# Reshaping a minibinder for a DUF4440 domain

A surface that mixes greasy side chains, charges and exposed backbone sets a binder a difficult chemical problem. Covering the nonpolar parts releases water, but every polar group buried along the way needs a new partner. The target here, a DUF4440 domain-containing protein from Sphingobacteriales, offers such a surface across neighboring helices, strands and loops.

Target sequence: MKKLLILLFVAFSFTEARSAQFTSGDEDQLSSLIDSFSVAIVKKDKAWMLSHLSDACKMYEPTGNTLNRAGIIMTFTEGVYNISKSDAVNRTFKIDGADADASADFNVEGIGKVNGGEMDITGSYRFNLKFKKSDIGWQISEIVINQS

Starting binder, 94 residues: SDYLEAPLNDKIEVLVALDDDQNNVLTKVEDLDDDDDYEFYMKNLDDVEKIEKGNITIYIFVVEFKGIDIEVTIKVIKDGDDVIVYVYVDDLDD

Here is the predicted structure of the unmutated complex.
Amino acid sequence: MKKLLILLFVAFSFTEARSAQFTSGDEDQLSSLIDSFSVAIVKKDKAWMLSHLSDACKMYEPTGNTLNRAGIIMTFTEGVYNISKSDAVNRTFKIDGADADASADFNVEGIGKVNGGEMDITGSYRFNLKFKKSDIGWQISEIVINQS
Amino acid sequence: SDYLEAPLNDKIEVLVALDDDQNNVLTKVEDLDDDDDYEFYMKNLDDVEKIEKGNITIYIFVVEFKGIDIEVTIKVIKDGDDVIVYVYVDDLDD
Repeated sequence: MKKLLILLFVAFSFTEARSAQFTSGDEDQLSSLIDSFSVAIVKKDKAWMLSHLSDACKMYEPTGNTLNRAGIIMTFTEGVYNISKSDAVNRTFKIDGADADASADFNVEGIGKVNGGEMDITGSYRFNLKFKKSDIGWQISEIVINQS
Repeated sequence: SDYLEAPLNDKIEVLVALDDDQNNVLTKVEDLDDDDDYEFYMKNLDDVEKIEKGNITIYIFVVEFKGIDIEVTIKVIKDGDDVIVYVYVDDLDD
């Protein structure tokens, strides 16, 4: 019994890049992705972005700007946004097979640096997310950000 | 989708995030010797100079870094289903 359990955890550590403690439902997986997205924008985690943003991912900002995957990664990891704190709350989910919609309020502390200026971006922002499930798992395919 | 890179000189580099289906271009101008010394520009593609000739679209705009006006030229070439993007930068005072 102990030998089999040890072997299972070793196999998971080689084949699972995320966590050995999976939740079994799609809603729990998407909720965990929102949590790790909130962590990734604070940590400026480029590797997370490369793994969890789909190739065709688009972000729509409150200013009306549209950004492709490269622009999203530049925004969160290269210093357009310098976020020191992020907490995602008030989540909703609508899951339809391999497609999902989610909403959450991101409570953010940080500074934006663009077009020759610095501004305090601290506030609450409504993220409306679209997800697509592929062979490698759920990925974000659209981010719509509005000020709450 | 990786950033496109164009060095201006041995001290200054320009990074561009663009594809053919977005309405904005995000541009980083940075000091190669200091990771904390940079500027970002977000420009609407409807607000920049645009030249179209056949399968080629050219966008031209200016950004500023440390008192230097830098002309950014982005050439987008559509070849069937393929899109090829080039970035060129030039110091306007030279």

All structures and effects on binding described here are computed, with none measured at the bench. Each candidate makes one or more swaps in the running best, which is initially the starting design, and is compared with it.

## Tyr3→Val, Asp19→His and Met42→Tyr

With the swaps Tyr3→Val, Asp19→His and Met42→Tyr, computed binding goes down. In the starting binder, loop residue Tyr3 rests against target Ala70, Met74 and Glu78. On the strands, Asp19 forms a salt bridge with target Lys58, and Met42 lies against target Asn65 and Leu67. The candidate gives up an aromatic ring and a negative charge while adding bulk elsewhere, but it has no reliable pose, and no single swap can be blamed. The starting design stays.

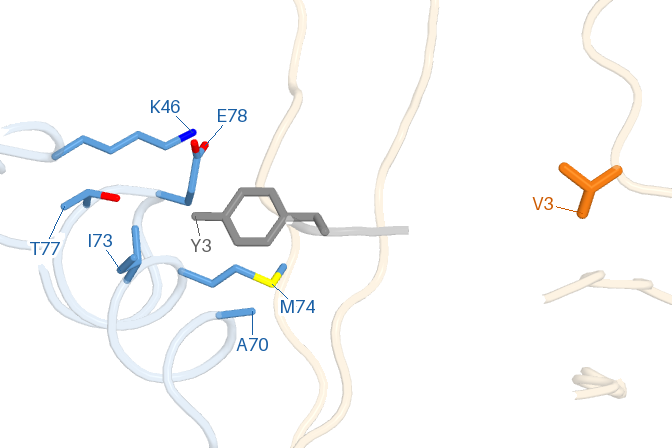
Tyr3→Val is overlaid on the earlier pose near target Ala70, Met74 and Glu78, with the old side chain gray, the new one orange and target residues blue. In every panel, a dashed line is a polar contact in that particular model; only those that persist from model to model count as bonds in the text.

## Gln22→Asn

Gln22→Asn outperforms the starting design in silico by a wide margin and becomes the running best. Gln22, in a binder loop, touches target Thr66 and Asn68 and hydrogen bonds to the latter's backbone. Asn, one methylene shorter, keeps only the Thr66 contact.

Elsewhere, binder Asp21 loses its salt bridge to target Lys58. Binder Tyr3 leaves target Ala70 and the Met74 backbone, settling against Ile73 and Lys46 and hydrogen bonding to that lysine. The benefit may come from this reseating, since the local contacts alone do not explain it.

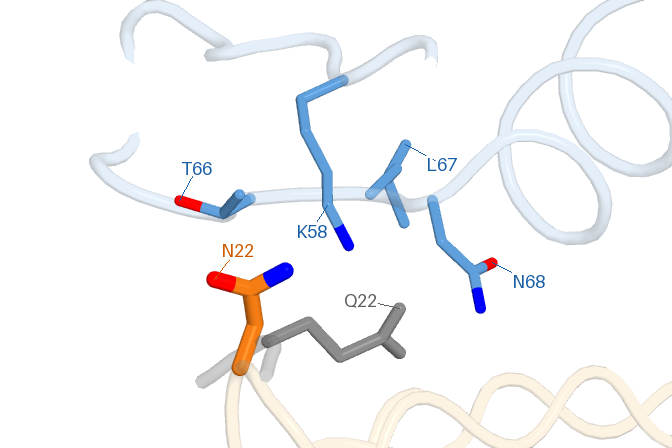
Gln22→Asn is shown with target Lys58, Thr66, Leu67 and Asn68.

## Ala17→Val

Computed binding drops with Ala17→Val, so Ala stays. On the binder's second strand, either side chain meets target Ala70 and Met74. With Val, however, binder Tyr3 loses its hydrogen bonds to target Lys46 and Glu78 and returns to the Met74 backbone, while binder Leu15 parts from Glu78. A branched side chain probably takes up too much room against the target helix and disturbs its neighbors.

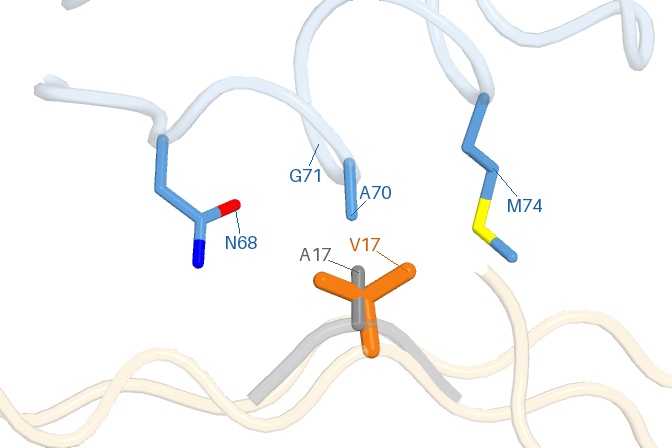
Ala17→Val is shown facing target Asn68, Ala70, Gly71 and Met74.

## Lys28→Asn and Phe40→Thr

The candidate carrying Lys28→Asn and Phe40→Thr underperforms badly in silico and is set aside. Lys28, on the binder's third strand, holds target Glu78 through a salt bridge and a hydrogen bond to its backbone. Phe40, on the fourth, covers target Met74, Glu78, Gly79, Val80 and Val114. Asn lacks lysine's charge and reach, and Thr brings a hydroxyl to a largely nonpolar patch. Either could be costly, and the model finds no dependable placement for this candidate.

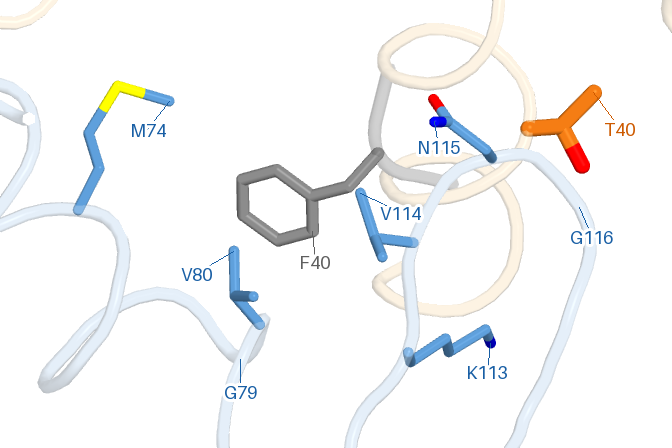
Phe40→Thr is superimposed on the earlier pose near target Met74, Val80 and Val114.

## Asn24→Ile

Asn24→Ile sends computed binding sharply down, and Asn is retained. From the binder's third strand, Asn24 hydrogen bonds to the backbone of target Thr66. Isoleucine's hydrocarbon side chain cannot do this and may leave that backbone group without a partner, although the candidate's pose is too uncertain to confirm it.

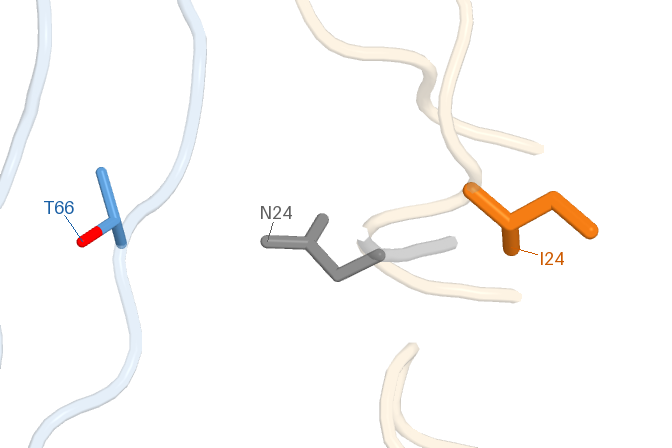
Asn24→Ile is laid over the earlier pose beside target Thr66.

## Tyr3→Phe

Tyr3→Phe underperforms the running best by a large margin in silico, so Tyr remains. The swap removes only a hydroxyl. Binder Tyr3 hydrogen bonds to target Lys46 and Glu78 while lying against them, Ile73 and Met74. Phe keeps just the packing on Met74 and Glu78, and binder Leu15 also loses touch with Glu78. Because a hydroxyl can both donate and accept hydrogen bonds, it likely anchors the ring between the oppositely charged target residues.

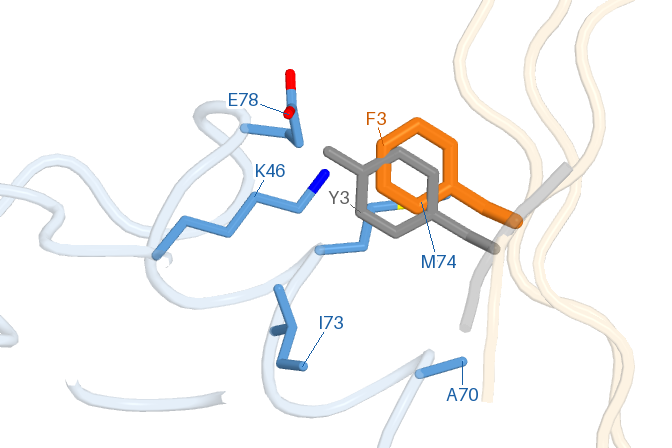
Tyr3→Phe is shown among target Lys46, Ile73, Met74 and Glu78.

## Ser1→Val

Computed binding holds about level with Ser1→Val. At the binder's N-terminus, both Ser and Val only graze target Lys46 and Leu50. A nonpolar side chain presumably gains little where so little of it is buried, and the running best keeps Ser.

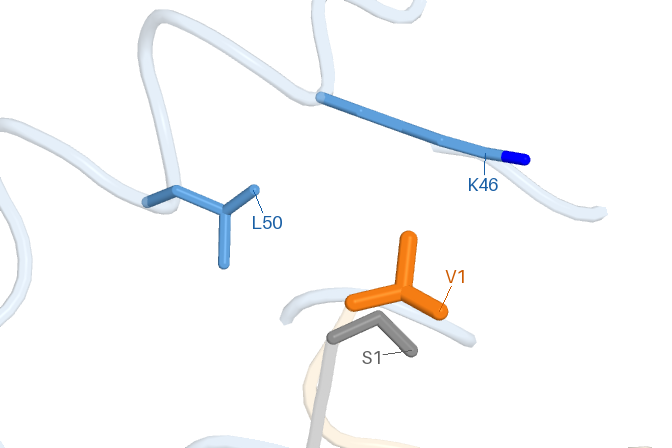
Ser1→Val is shown near target Lys46 and Leu50.

## Lys75→Glu

With Lys75→Glu, computed binding goes up, and the swap is carried forward. This position lies on the binder's seventh strand, where neither residue makes a lasting contact with the target. The charge reversal might affect the binder's own fold or its long-range electrostatics, but the contacts offer no explanation.

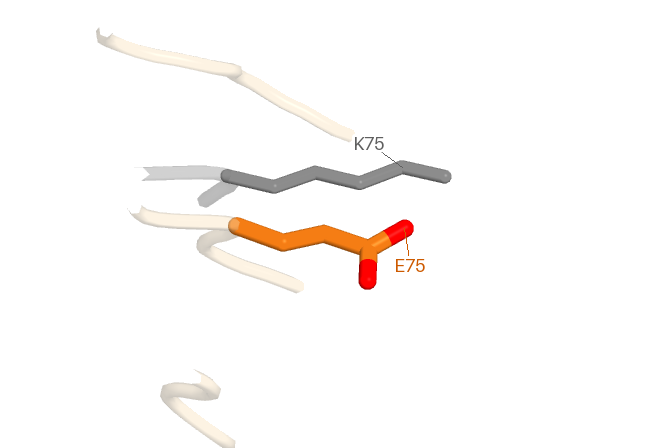
Lys75→Glu is shown with no target residue close enough to draw.

## Asn24→Phe

Asn24→Phe brings a steep fall in computed binding and is discarded. Like Ile, the aromatic side chain cannot replace the hydrogen bond from binder Asn24 to the backbone of target Thr66, and no trustworthy pose emerges. That branched and flat hydrocarbons both fare poorly suggests a need for the small polar amide.

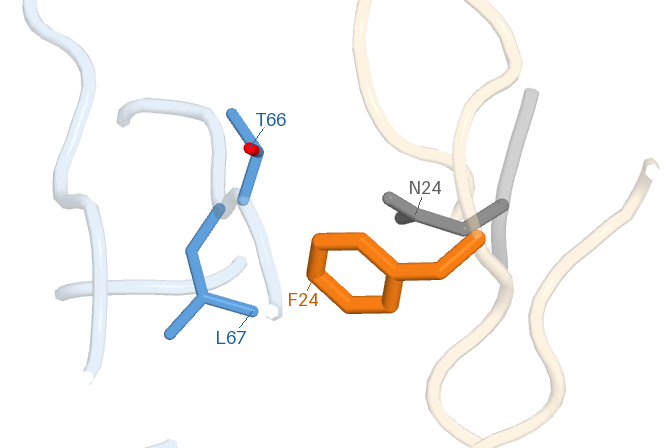
Asn24→Phe is shown beside target Thr66 and Leu67.

## Ser1→Ile, Tyr3→Met and Glu30→Asp

Together, Ser1→Ile, Tyr3→Met and Glu30→Asp underperform severely in silico, and none is kept. In the running best, Ser1 brushes target Ala70, Tyr3 packs against the helix and hydrogen bonds to target Glu78, and strand residue Glu30 sits near the like charge of Glu78. The candidate cannot be placed with confidence. Losing tyrosine's ring and hydroxyl is a plausible cause, given the Phe result, but the other swaps may contribute.

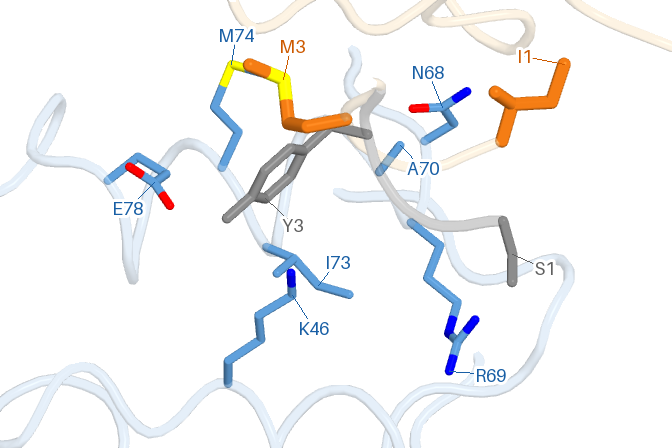
Tyr3→Met and Ser1→Ile are overlaid on the earlier pose near target Lys46, Ala70, Ile73, Met74 and Glu78.

## Asp21→Glu

Asp21→Glu outperforms the running best in silico and takes its place. Asp21, in a binder loop, scarcely reaches target Lys58, whereas Glu forms a salt bridge with it. The charge is the same, so the extra methylene probably helps by carrying the carboxylate within range of the lysine.

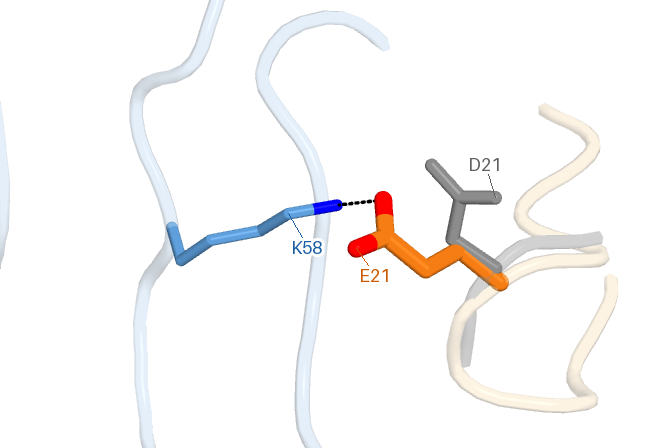
Asp21→Glu is shown opposite target Lys58.

## Asp2→Glu

Asp2→Glu leaves computed binding essentially unchanged, and Asp stays. Near the binder's N-terminus, Asp2 touches target Ala70 and Arg69 and forms a salt bridge with the arginine. Glu only skims target Leu50 and Ala70. Losing the bridge has no clear cost, perhaps because an exposed ion pair on a mobile terminus competes with water.

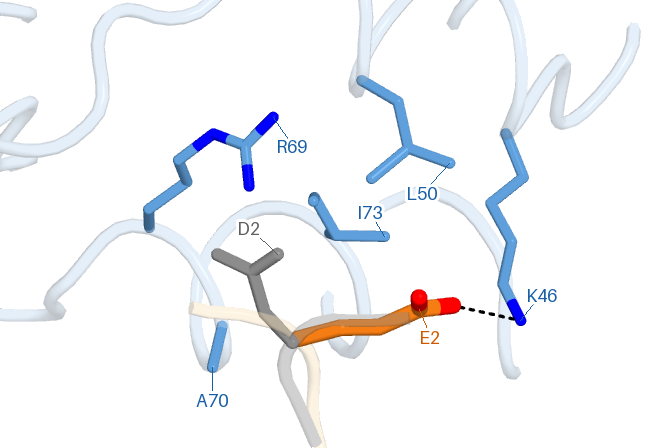
Asp2→Glu is shown near target Lys46, Leu50, Arg69 and Ala70.

## Ala17→Thr

Computed binding goes down heavily with Ala17→Thr, which is not adopted. Thr keeps alanine's contacts with target Ala70 and Met74 and adds Gly71. Meanwhile, binder Leu18 loses its backbone hydrogen bond to target Asn68, and binder Asp2 no longer packs against target Arg69. Thr branches as Val does, so crowding could explain both results, with a hydroxyl in nonpolar surroundings possibly adding to the cost.

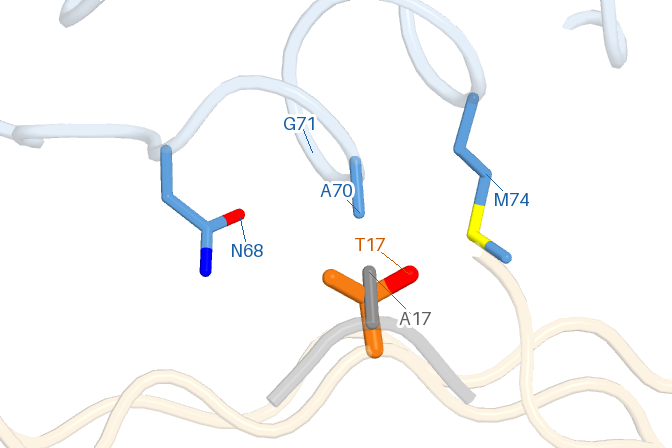
Ala17→Thr is shown against target Asn68, Ala70, Gly71 and Met74.

## Asn22→Glu

Asn22→Glu performs on a par with the running best in silico, so Asn stays in place. Both loop residues touch target Thr66, and Glu forms no salt bridge with nearby Lys58. Binder Asp19 loses a hydrogen bond to the backbone of target Asn68. Since Glu is as long as the original Gln, side-chain length alone seems not to govern this position.

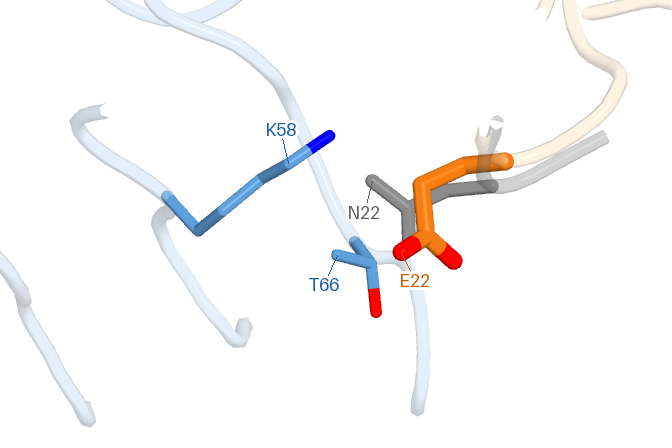
Asn22→Glu is shown with target Lys58 and Thr66.

## Asn24→Trp

In silico, Asn24→Trp underperforms greatly and is dropped. The hydrogen bond from binder Asn24 to the backbone of target Thr66 is again at stake, and the candidate has no credible pose. Trp does carry a hydrogen-bond donor, but on a large, rigid ring system. Taken with Ile and Phe, this suggests that the site needs a polar group in a compact shape.

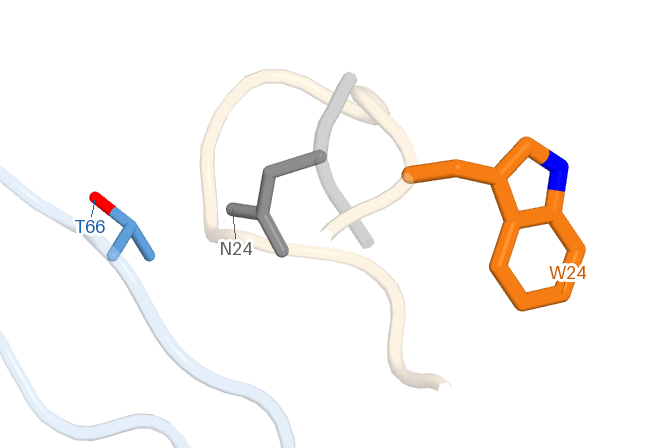
Asn24→Trp is superimposed on the earlier pose next to target Thr66.

## Asn22→Asp, Phe40→Val and Phe65→Leu

Computed binding rises with Asn22→Asp, Phe40→Val and Phe65→Leu, and all three enter the running best. Asp22 keeps the contact with target Thr66 and adds a salt bridge to Lys58. Val40 gives up phenylalanine's contacts with target Met74, Glu78 and Gly79, but still covers Val80 and Val114 and keeps the backbone hydrogen bond to Asn115. Binder position 65, on the sixth strand, has no steady target contact before or after.

Around them, binder Leu15 gains contact with target Met74 as binder Ala17 loses it, and binder Asp2 shifts toward target Leu50. The new salt bridge is an attractive explanation, but no swap is tested alone.

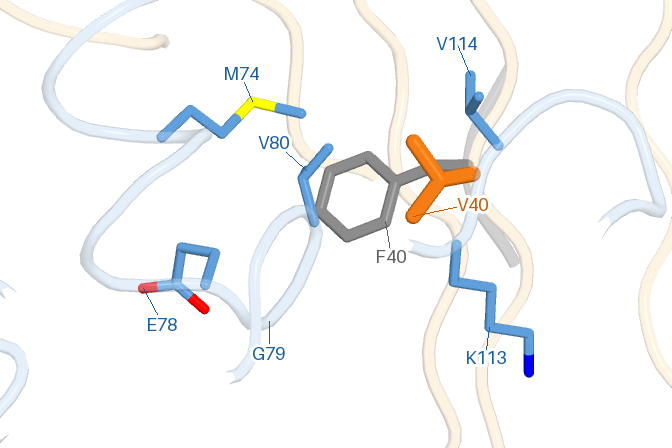
Phe40→Val is shown among target Met74, Glu78, Gly79, Val80 and Val114.

## Glu13→Arg and Lys43→His

The pair Glu13→Arg and Lys43→His outperforms the running best in silico, and both swaps are kept. These positions, on the binder's second and fourth strands, do not steadily touch the target in either design. Binder Asp22 now also packs against target Lys58, while binder Leu15 leaves target Met74 and binder Met42 leaves target Asn65 and Leu67. These shifts do not explain the gain or show which swap provides it.

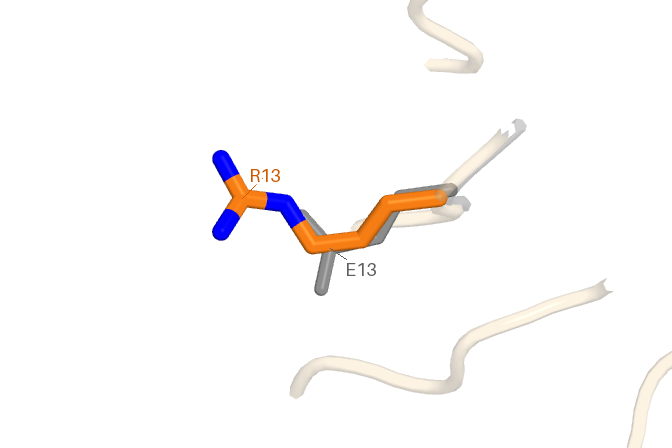
Glu13→Arg is shown, with no target residue near enough to appear.

## Leu18→Val

Computed binding barely moves with Leu18→Val, and Leu is retained. This residue on the binder's second strand hydrogen bonds to target Asn68 through its backbone. Val offers the same backbone and keeps the bond, which likely explains the tolerance.

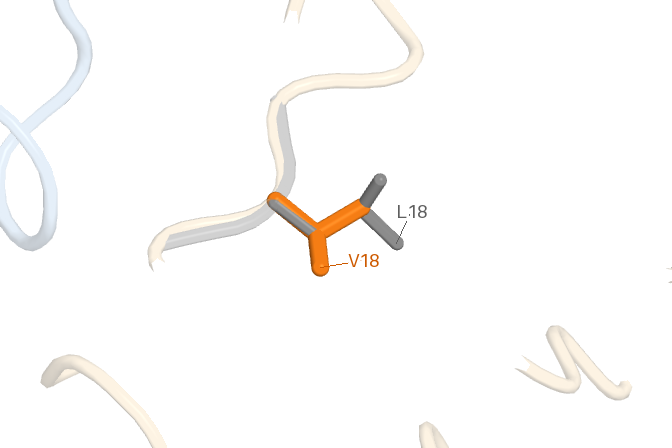
Leu18→Val is shown without target residues, as none lies close enough.

## The final design

The overall best is the candidate that adds Glu13→Arg and Lys43→His. It also carries Asp21→Glu, Phe40→Val, Phe65→Leu, Lys75→Glu and, by way of Asn, Gln22→Asp. It far outperforms the starting design in silico, and its interface is predicted with confidence.

Final sequence: SDYLEAPLNDKIRVLVALDDEDNNVLTKVEDLDDDDDYEVYMHNLDDVEKIEKGNITIYIFVVELKGIDIEVTIEVIKDGDDVIVYVYVDDLDD

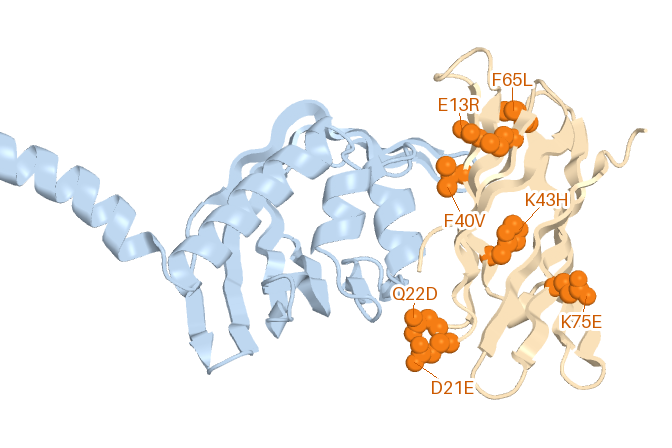
The final complex shows the target in pale blue and the binder in pale orange, with side chains that differ from the start as orange spheres.

## What this target wants from a binder

The predictions favor tyrosine at binder position 3, its ring against target Ile73 and Met74 and its hydroxyl between Lys46 and Glu78. They favor a small Ala at position 17 against target Ala70, and a compact polar Asn at position 24 for the backbone of target Thr66. Around target Lys58, they favor acidic side chains that can reach it, here binder Asp19, Glu21 and Asp22, with the clearest evidence for Glu21.

The modelled interface also draws on binder Lys28 pairing with target Glu78, nonpolar Val40 covering target Val80 and Val114, and binder Tyr38 lying on target Gly79 and Lys113, though none is tested in isolation. Backbone hydrogen bonds tie binder positions 18, 40 and 42 to target Asn68 and Asn115. Binder positions 1, 2 and 18 tolerate the single swaps tried.

The predictions argue against removing the hydroxyl of binder Tyr3, placing a branched side chain at position 17, or putting a bulky hydrophobic residue at position 24.